# Nanobody substitutions against a DUF4183 domain-containing protein

The target is a DUF4183 domain-containing protein from Bacillales.

Target sequence: MGLKIIKPTYEMGSKVVTAPVVTRFFHQTLEEKQAGDTIKVDVSDFLDDTGETPDELPELNMSNSYFNVYINGMLQMEDNFAYTAGEAGIGNLLITLPEESHIASGTPIILEVINYEPVVE

Starting nanobody binder, numbered sequentially along the chain: QLQLVESGGGLVQAGGSMRLSCAASGSIANDTIGWHRQAPGKQRELVAAINPDATYYDDSVKGRFTISRDNTKNTVYLQMNSLKVEDTAVYYCAREVTLSNPGQFWGQGTQVTVSS

Co-folded model of the target and the binder:
């Protein structure tokens, strides 16, 4: 009869971890824009990852969220964007063009929204 | 918590003017403040917005509405000229979410009614 090492058993309490929920929204500009201009992209002017018009821009979890904006594949560094959650007509991304900036017609814009949610394991 | 309070709404005849105010409980100097409106039976829509660098106007109001800000009073204004019956709505101000300023805050709204 061989010796058996008894594996310790412990009772695990509930754990709360954070899980990211990432949603991406895609738009292509229709007009050339100049410095001092703004671009409003409504929910209805986006496509989601499946190529469908999304139902809404999601609510942002307070202190547990952020968003990224890519213009022509470039992650934007400055705080030139305003995000409004909601359905078409309400939800939008507002882009402000600072001095000496231009956006050509047909420029791809990507909005990436990251919400962290607690998950009980 | 930031609070926003709209005022200045009421009844006005078509072609008239009105100025809405959005008073904030704290500094909004670096924020993006938007004016939205919701007409009866319609979805809420962004009408105008202001940040430190620029303004935005919806095409339906461009040339008639002017958004401005007085940072010493923590107040954003919407001057509405050449009002049309179609401008009848509840007007809301909001602080929009930006990378530097998380959290979206809405006022309670002020009714604007434009009579023919």

All structures and binding effects here are computed predictions, not measurements.

## Round 1

Is substituting binder glutamine 104 to glutamate likely to gain or lose affinity?

Prediction: Likely to lose affinity. Gln104, in the binder's CDR3 loop, rests against target Thr84, whereas the variant has no reliable pose. The added negative charge may be unwelcome in this setting. The starting design remains the baseline.

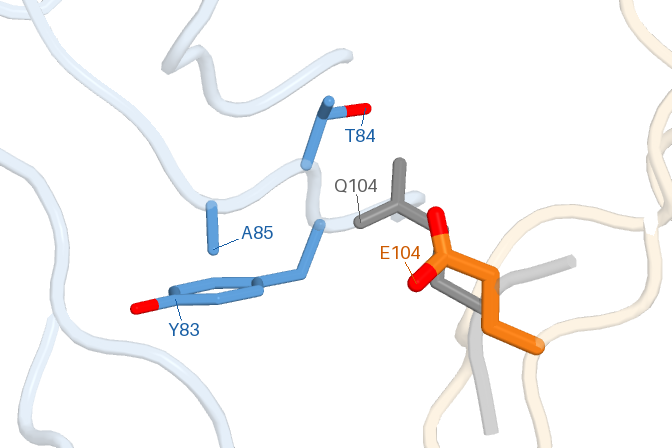
Glutamine 104 to glutamate, with the old side chain gray, the new one orange, and target Tyr83, Thr84 and Ala85 blue. In every panel, a dashed line is a polar contact in that particular model; only those that persist from model to model count as bonds in the text.

## Round 2

What does valine 97 to alanine do to predicted binding?

Prediction: It strengthens binding, and Ala97 joins the baseline. This CDR3 residue gives up contact with target Leu60 but keeps its packing and backbone-to-backbone hydrogen bond with target Tyr83. Binder Leu99 also gains contact with target Phe81, so the smaller side chain may let the loop settle better along that strand.

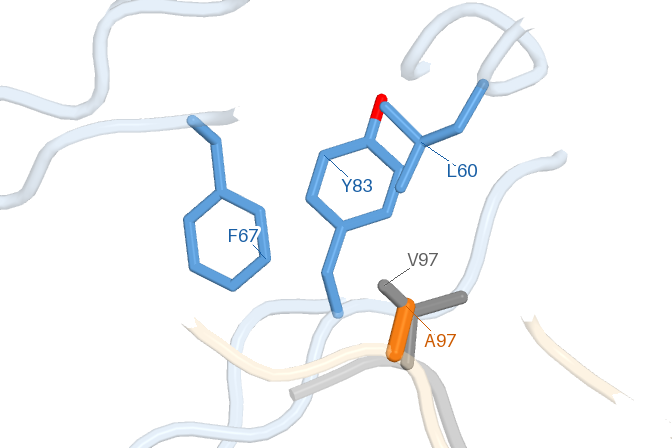
Valine 97 to alanine, with target Leu60, Phe67 and Tyr83.

## Round 3

Quick check on proline 102 to tyrosine plus glutamine 104 to tryptophan: gain, loss, or wash?

Prediction: A large loss. In the baseline, Pro102 lies against target Ser65 and Tyr66, while Gln104 grazes target Tyr83 and Thr84. The variant cannot be placed with confidence. Aromatic bulk or the loss of proline's rigidity could be responsible.

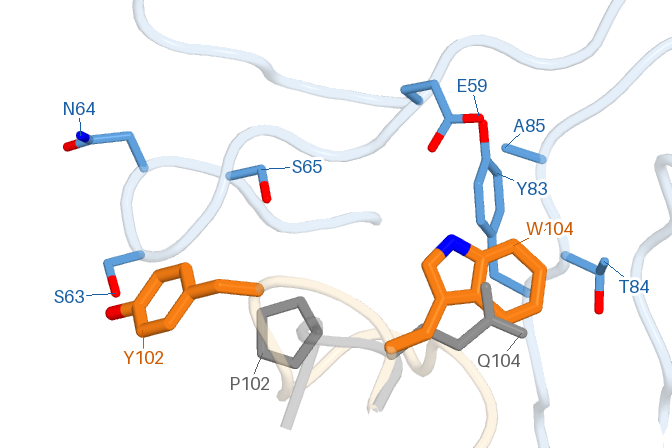
Proline 102 to tyrosine and glutamine 104 to tryptophan, overlaid on the baseline pose, with target Ser65, Tyr83 and Thr84.

## Round 4

Is tyrosine 56 to proline likely to raise or lower affinity?

Prediction: Likely to lower it sharply. Binder Tyr56, in CDR2, covers target Thr38, Lys40 and Leu94, and no dependable pose emerges with proline. The substitution removes a broad aromatic surface and may also distort the backbone.

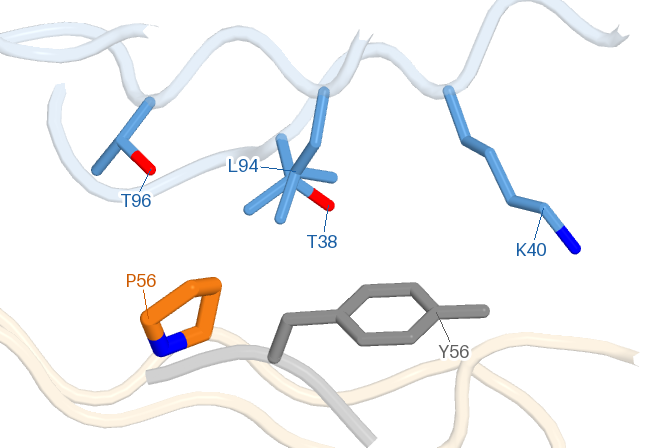
Tyrosine 56 to proline, with target Thr38, Lys40 and Leu94.

## Round 5

What do tyrosine 56 to valine and asparagine 101 to lysine do to modelled binding?

Prediction: They weaken it greatly. Binder Asn101 only brushes target Asp79, while binder Tyr56 is well packed. Valine may be too short to replace the ring, but the variant's pose is uncertain and the lysine could contribute.

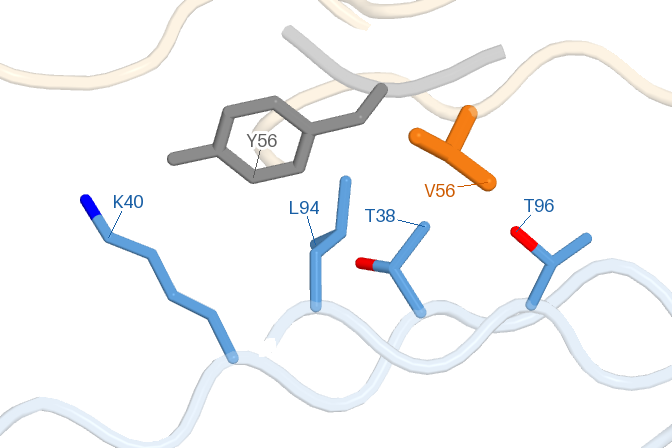
Tyrosine 56 to valine, with target Thr38, Lys40 and Leu94.

## Round 6

Alanine 54 to asparagine with tyrosine 56 to methionine: gain, loss, or wash?

Prediction: A large loss. Binder Ala54 sits against target Thr96, so this pair alters neighbouring CDR2 contacts, and no convincing pose results. Flexible methionine may be a poor stand-in for a flat ring, though its effect is not isolated.

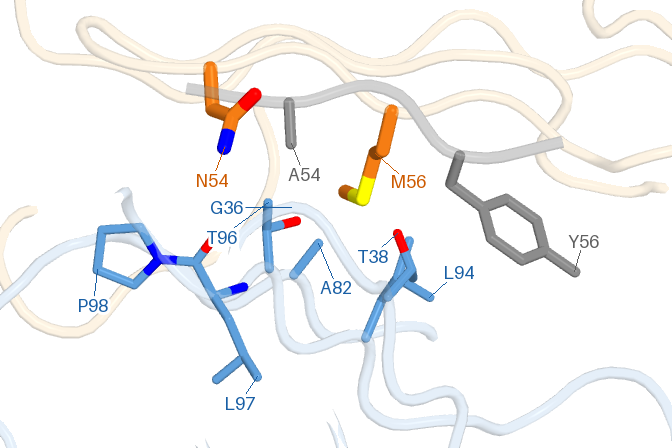
Alanine 54 to asparagine and tyrosine 56 to methionine, with target Thr38, Leu94 and Thr96.

## Round 7

Is the variant with alanine 54 to tyrosine and aspartate 58 to glycine likely to gain or lose affinity?

Prediction: Likely to lose affinity. In CDR2, Tyr54 keeps contact with target Thr96 and reaches target Gly36, while Gly58 drops aspartate's faint contact with target Lys40. Among other shifts, binder Asn51 loses its hydrogen bond to target Thr96. The added packing apparently fails to cover these costs.

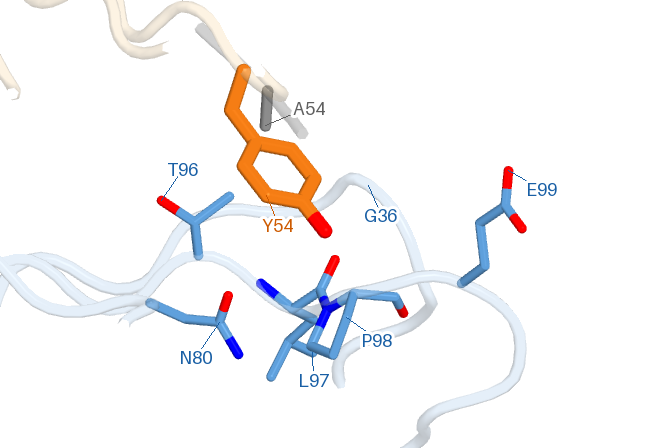
Alanine 54 to tyrosine, with target Gly36 and Thr96.

## Round 8

How do alanine 54 to histidine and tyrosine 56 to glutamine affect predicted binding?

Prediction: They weaken it severely. The baseline's CDR2 packing on target Thr38, Lys40, Leu94 and Thr96 gives way to an uncertain pose. Polar glutamine plausibly suits this surface less than tyrosine does, although histidine may share the blame.

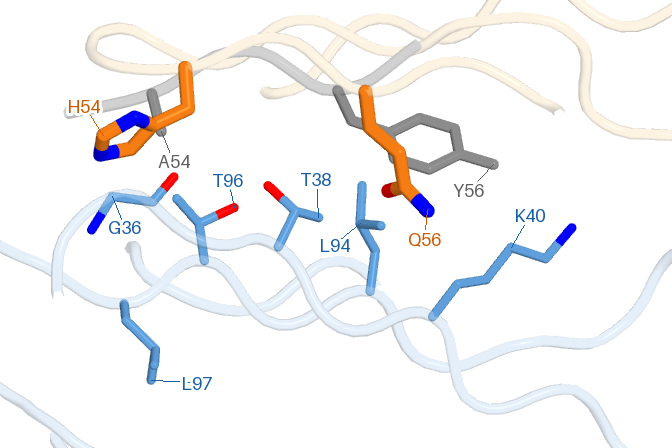
Alanine 54 to histidine and tyrosine 56 to glutamine, with target Thr38, Lys40, Leu94 and Thr96.

## Round 9

Quick check on leucine 99 to glutamine: gain, loss, or wash?

Prediction: Loss. Leu99, in CDR3, nestles against target Phe67, Asp79 and Phe81 and makes a backbone hydrogen bond to Asp79. Gln99 still meets both rings but exchanges the Asp79 contacts for target Glu78. Binder Ser100 gains a hydrogen bond to Glu78, yet the aromatic patch seems to prefer a hydrophobic partner.

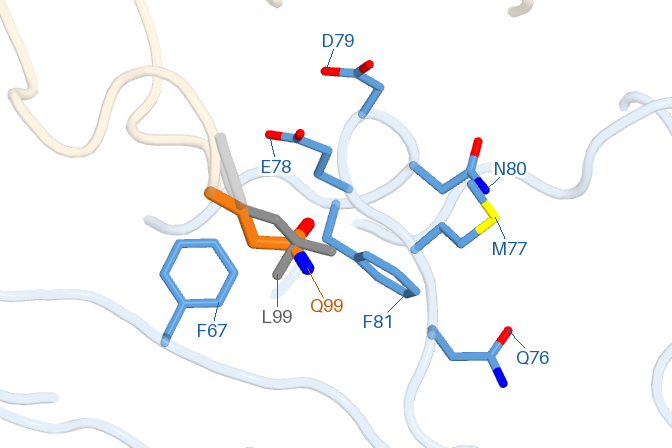
Leucine 99 to glutamine, with target Phe67, Glu78, Asp79 and Phe81.

## Round 10

Is tyrosine 56 to threonine likely to raise or lower affinity?

Prediction: Likely to lower it greatly. Binder Thr56 still touches target Thr38 and Leu94 but no longer reaches Lys40. This single substitution suggests that the ring's span matters, perhaps because it can lie along lysine's long side chain.

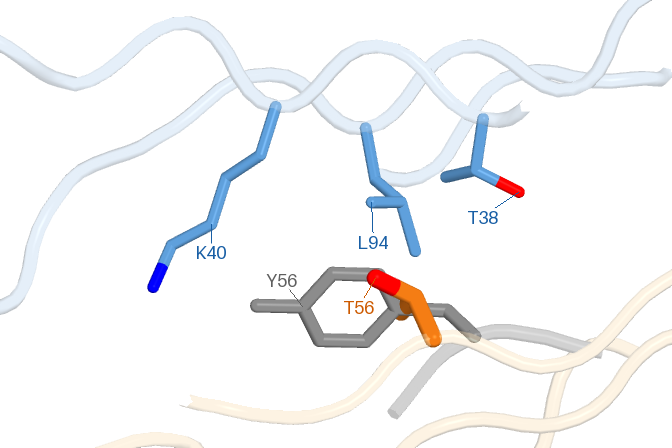
Tyrosine 56 to threonine, with target Thr38, Lys40 and Leu94.

## Round 11

What does leucine 99 to asparagine do to computed binding?

Prediction: It weakens binding. Binder Asn99 touches target Phe67 and Glu78 and hydrogen-bonds to the Phe67 backbone, but leaves Phe81 and Asp79. Binder Thr98 and Ser100 each lose a hydrogen bond to Asp79, though Ser100 gains one to Glu78. Again, new polar contacts do not appear to replace leucine's fit.

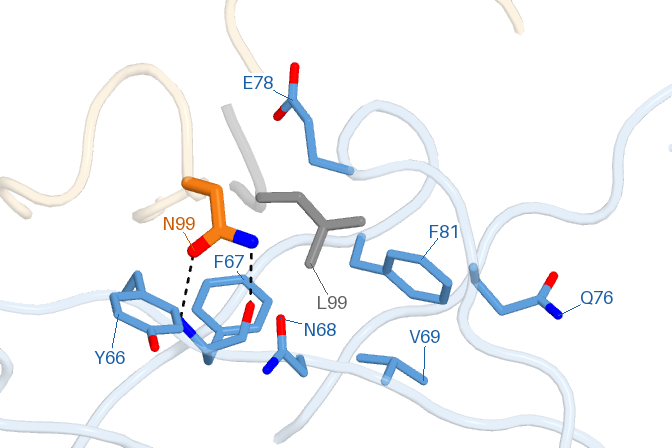
Leucine 99 to asparagine, with target Phe67, Glu78 and Phe81.

## Round 12

Glutamate 96 to leucine with serine 100 to arginine: gain, loss, or wash?

Prediction: Gain, and both CDR3 substitutions enter the baseline. Leu96 contacts target Ala82, as glutamate does. Arg100 keeps the backbone hydrogen bond to target Asp79 and replaces serine's side-chain bond with packing. Leucine may better match nonpolar Ala82, and a more positive loop may suit the acidic target, but neither effect is tested alone.

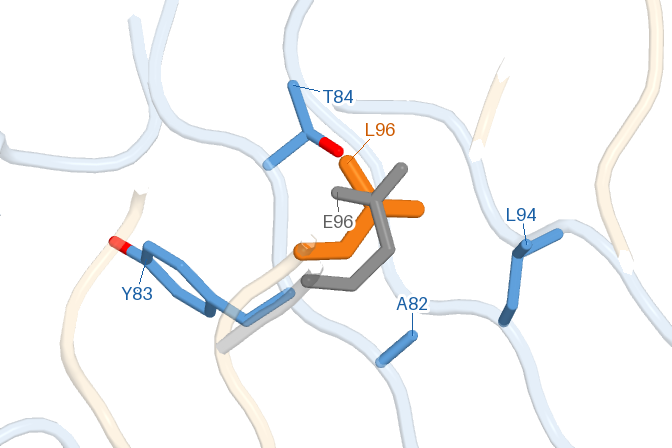
Glutamate 96 to leucine, with target Ala82, Tyr83 and Thr84.

## Round 13

Is the asparagine 51 to leucine variant likely to gain or lose affinity?

Prediction: Likely neither; affinity probably holds. In CDR2, Asn51 hydrogen-bonds to target Thr96, whereas Leu51 just skims target Ala82 and Thr96. Binder Gln104 gains a hydrogen bond to the backbone of target Ala85, so the changes may cancel. The baseline keeps Asn51.

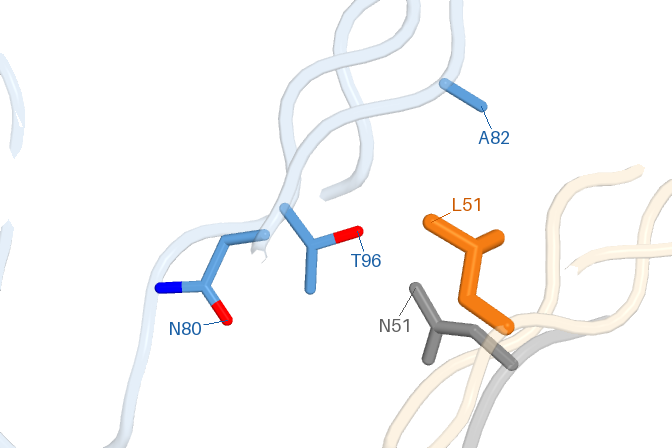
Asparagine 51 to leucine, with target Asn80, Ala82 and Thr96.

## Round 14

What do alanine 97 to isoleucine and arginine 100 to asparagine do to predicted binding?

Prediction: They weaken it. Binder Ile97 adds contacts with target Leu60 and Phe67, and Asn100 adds a hydrogen bond to target Asp79. However, binder Pro102 comes away from target Ser65 and Tyr66. Bulk at position 97 may displace the loop, consistent with round 2, though losing arginine's charge could also matter.

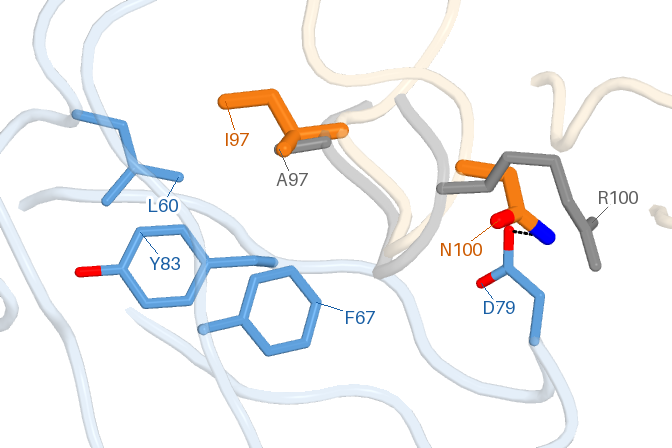
Alanine 97 to isoleucine and arginine 100 to asparagine, with target Leu60, Phe67, Asp79 and Tyr83.

## Round 15

Quick check on asparagine 51 to leucine plus glutamine 104 to glutamate: gain, loss, or wash?

Prediction: Gain, and both carry forward. Binder Leu51 trades the hydrogen bond to target Thr96 for a light touch. Binder Gln104 grazes target Tyr83, Thr84 and Ala85, whereas Glu104 sits near the like-charged target Glu59. Binder framework residue Gln43 gains a hydrogen bond to the backbone of target Ala88.

These contacts do not readily explain the gain. Leu51 alone is neutral and Glu104 hurts the starting design, so the benefit seems to depend on context.

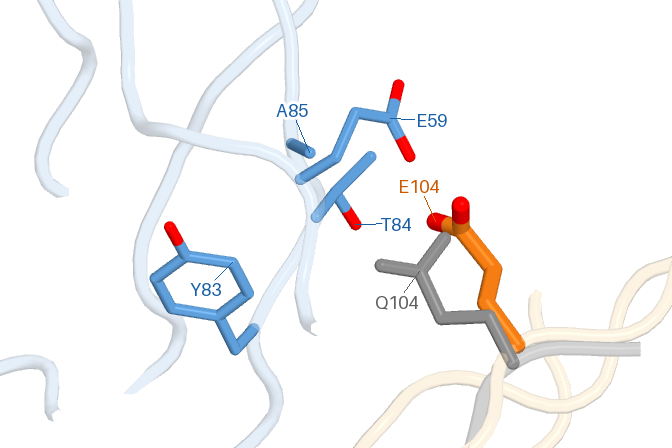
Glutamine 104 to glutamate, with target Glu59, Tyr83, Thr84 and Ala85.

## Round 16

Is leucine 51 to phenylalanine likely to raise or lower affinity?

Prediction: Likely to raise it, and Phe51 joins the baseline. Where binder Leu51 hardly reaches target Thr96, Phe51 packs against target Phe81, Ala82, Leu94 and Thr96. The larger ring probably fills space over this mostly nonpolar strand surface.

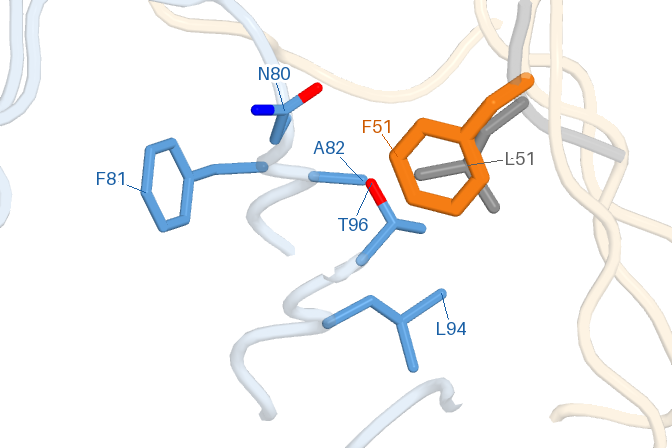
Leucine 51 to phenylalanine, with target Phe81, Ala82, Leu94 and Thr96.

## What the predictions favor

The best design overall comes from round 16 and carries Phe51, Leu96, Ala97, Arg100 and Glu104. It is predicted to bind far better than the start, with a confidently modelled interface.

Final sequence: QLQLVESGGGLVQAGGSMRLSCAASGSIANDTIGWHRQAPGKQRELVAAIFPDATYYDDSVKGRFTISRDNTKNTVYLQMNSLKVEDTAVYYCARLATLRNPGEFWGQGTQVTVSS

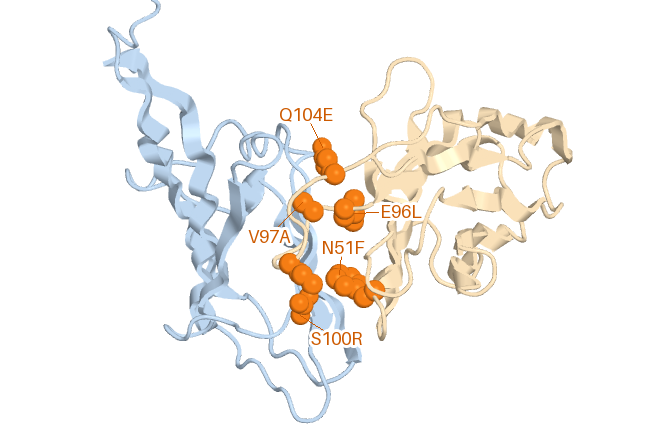
The final complex, with the target pale blue, the binder pale orange, and side chains that differ from the start as orange spheres.

In the binder's CDR2, the predictions favor two aromatic rings: Phe51 over target Phe81, Ala82, Leu94 and Thr96, and Tyr56 across target Thr38, Lys40 and Leu94.

In CDR3, they favor small Ala97, whose backbone pairs with target Tyr83, and hydrophobic Leu99 against target Phe67 and Phe81. Binder residues 98 to 100 hydrogen-bond to target Asp79, and Pro102 rests on target Ser65 and Tyr66. Leu96 and Arg100 are supported only as a pair, and Glu104 only alongside other substitutions.

The predictions argue most strongly against replacing binder Tyr56, and also against polar amides at position 99. Larger residues at 54 and aromatics at 102 and 104 fare poorly too, though only paired substitutions test them.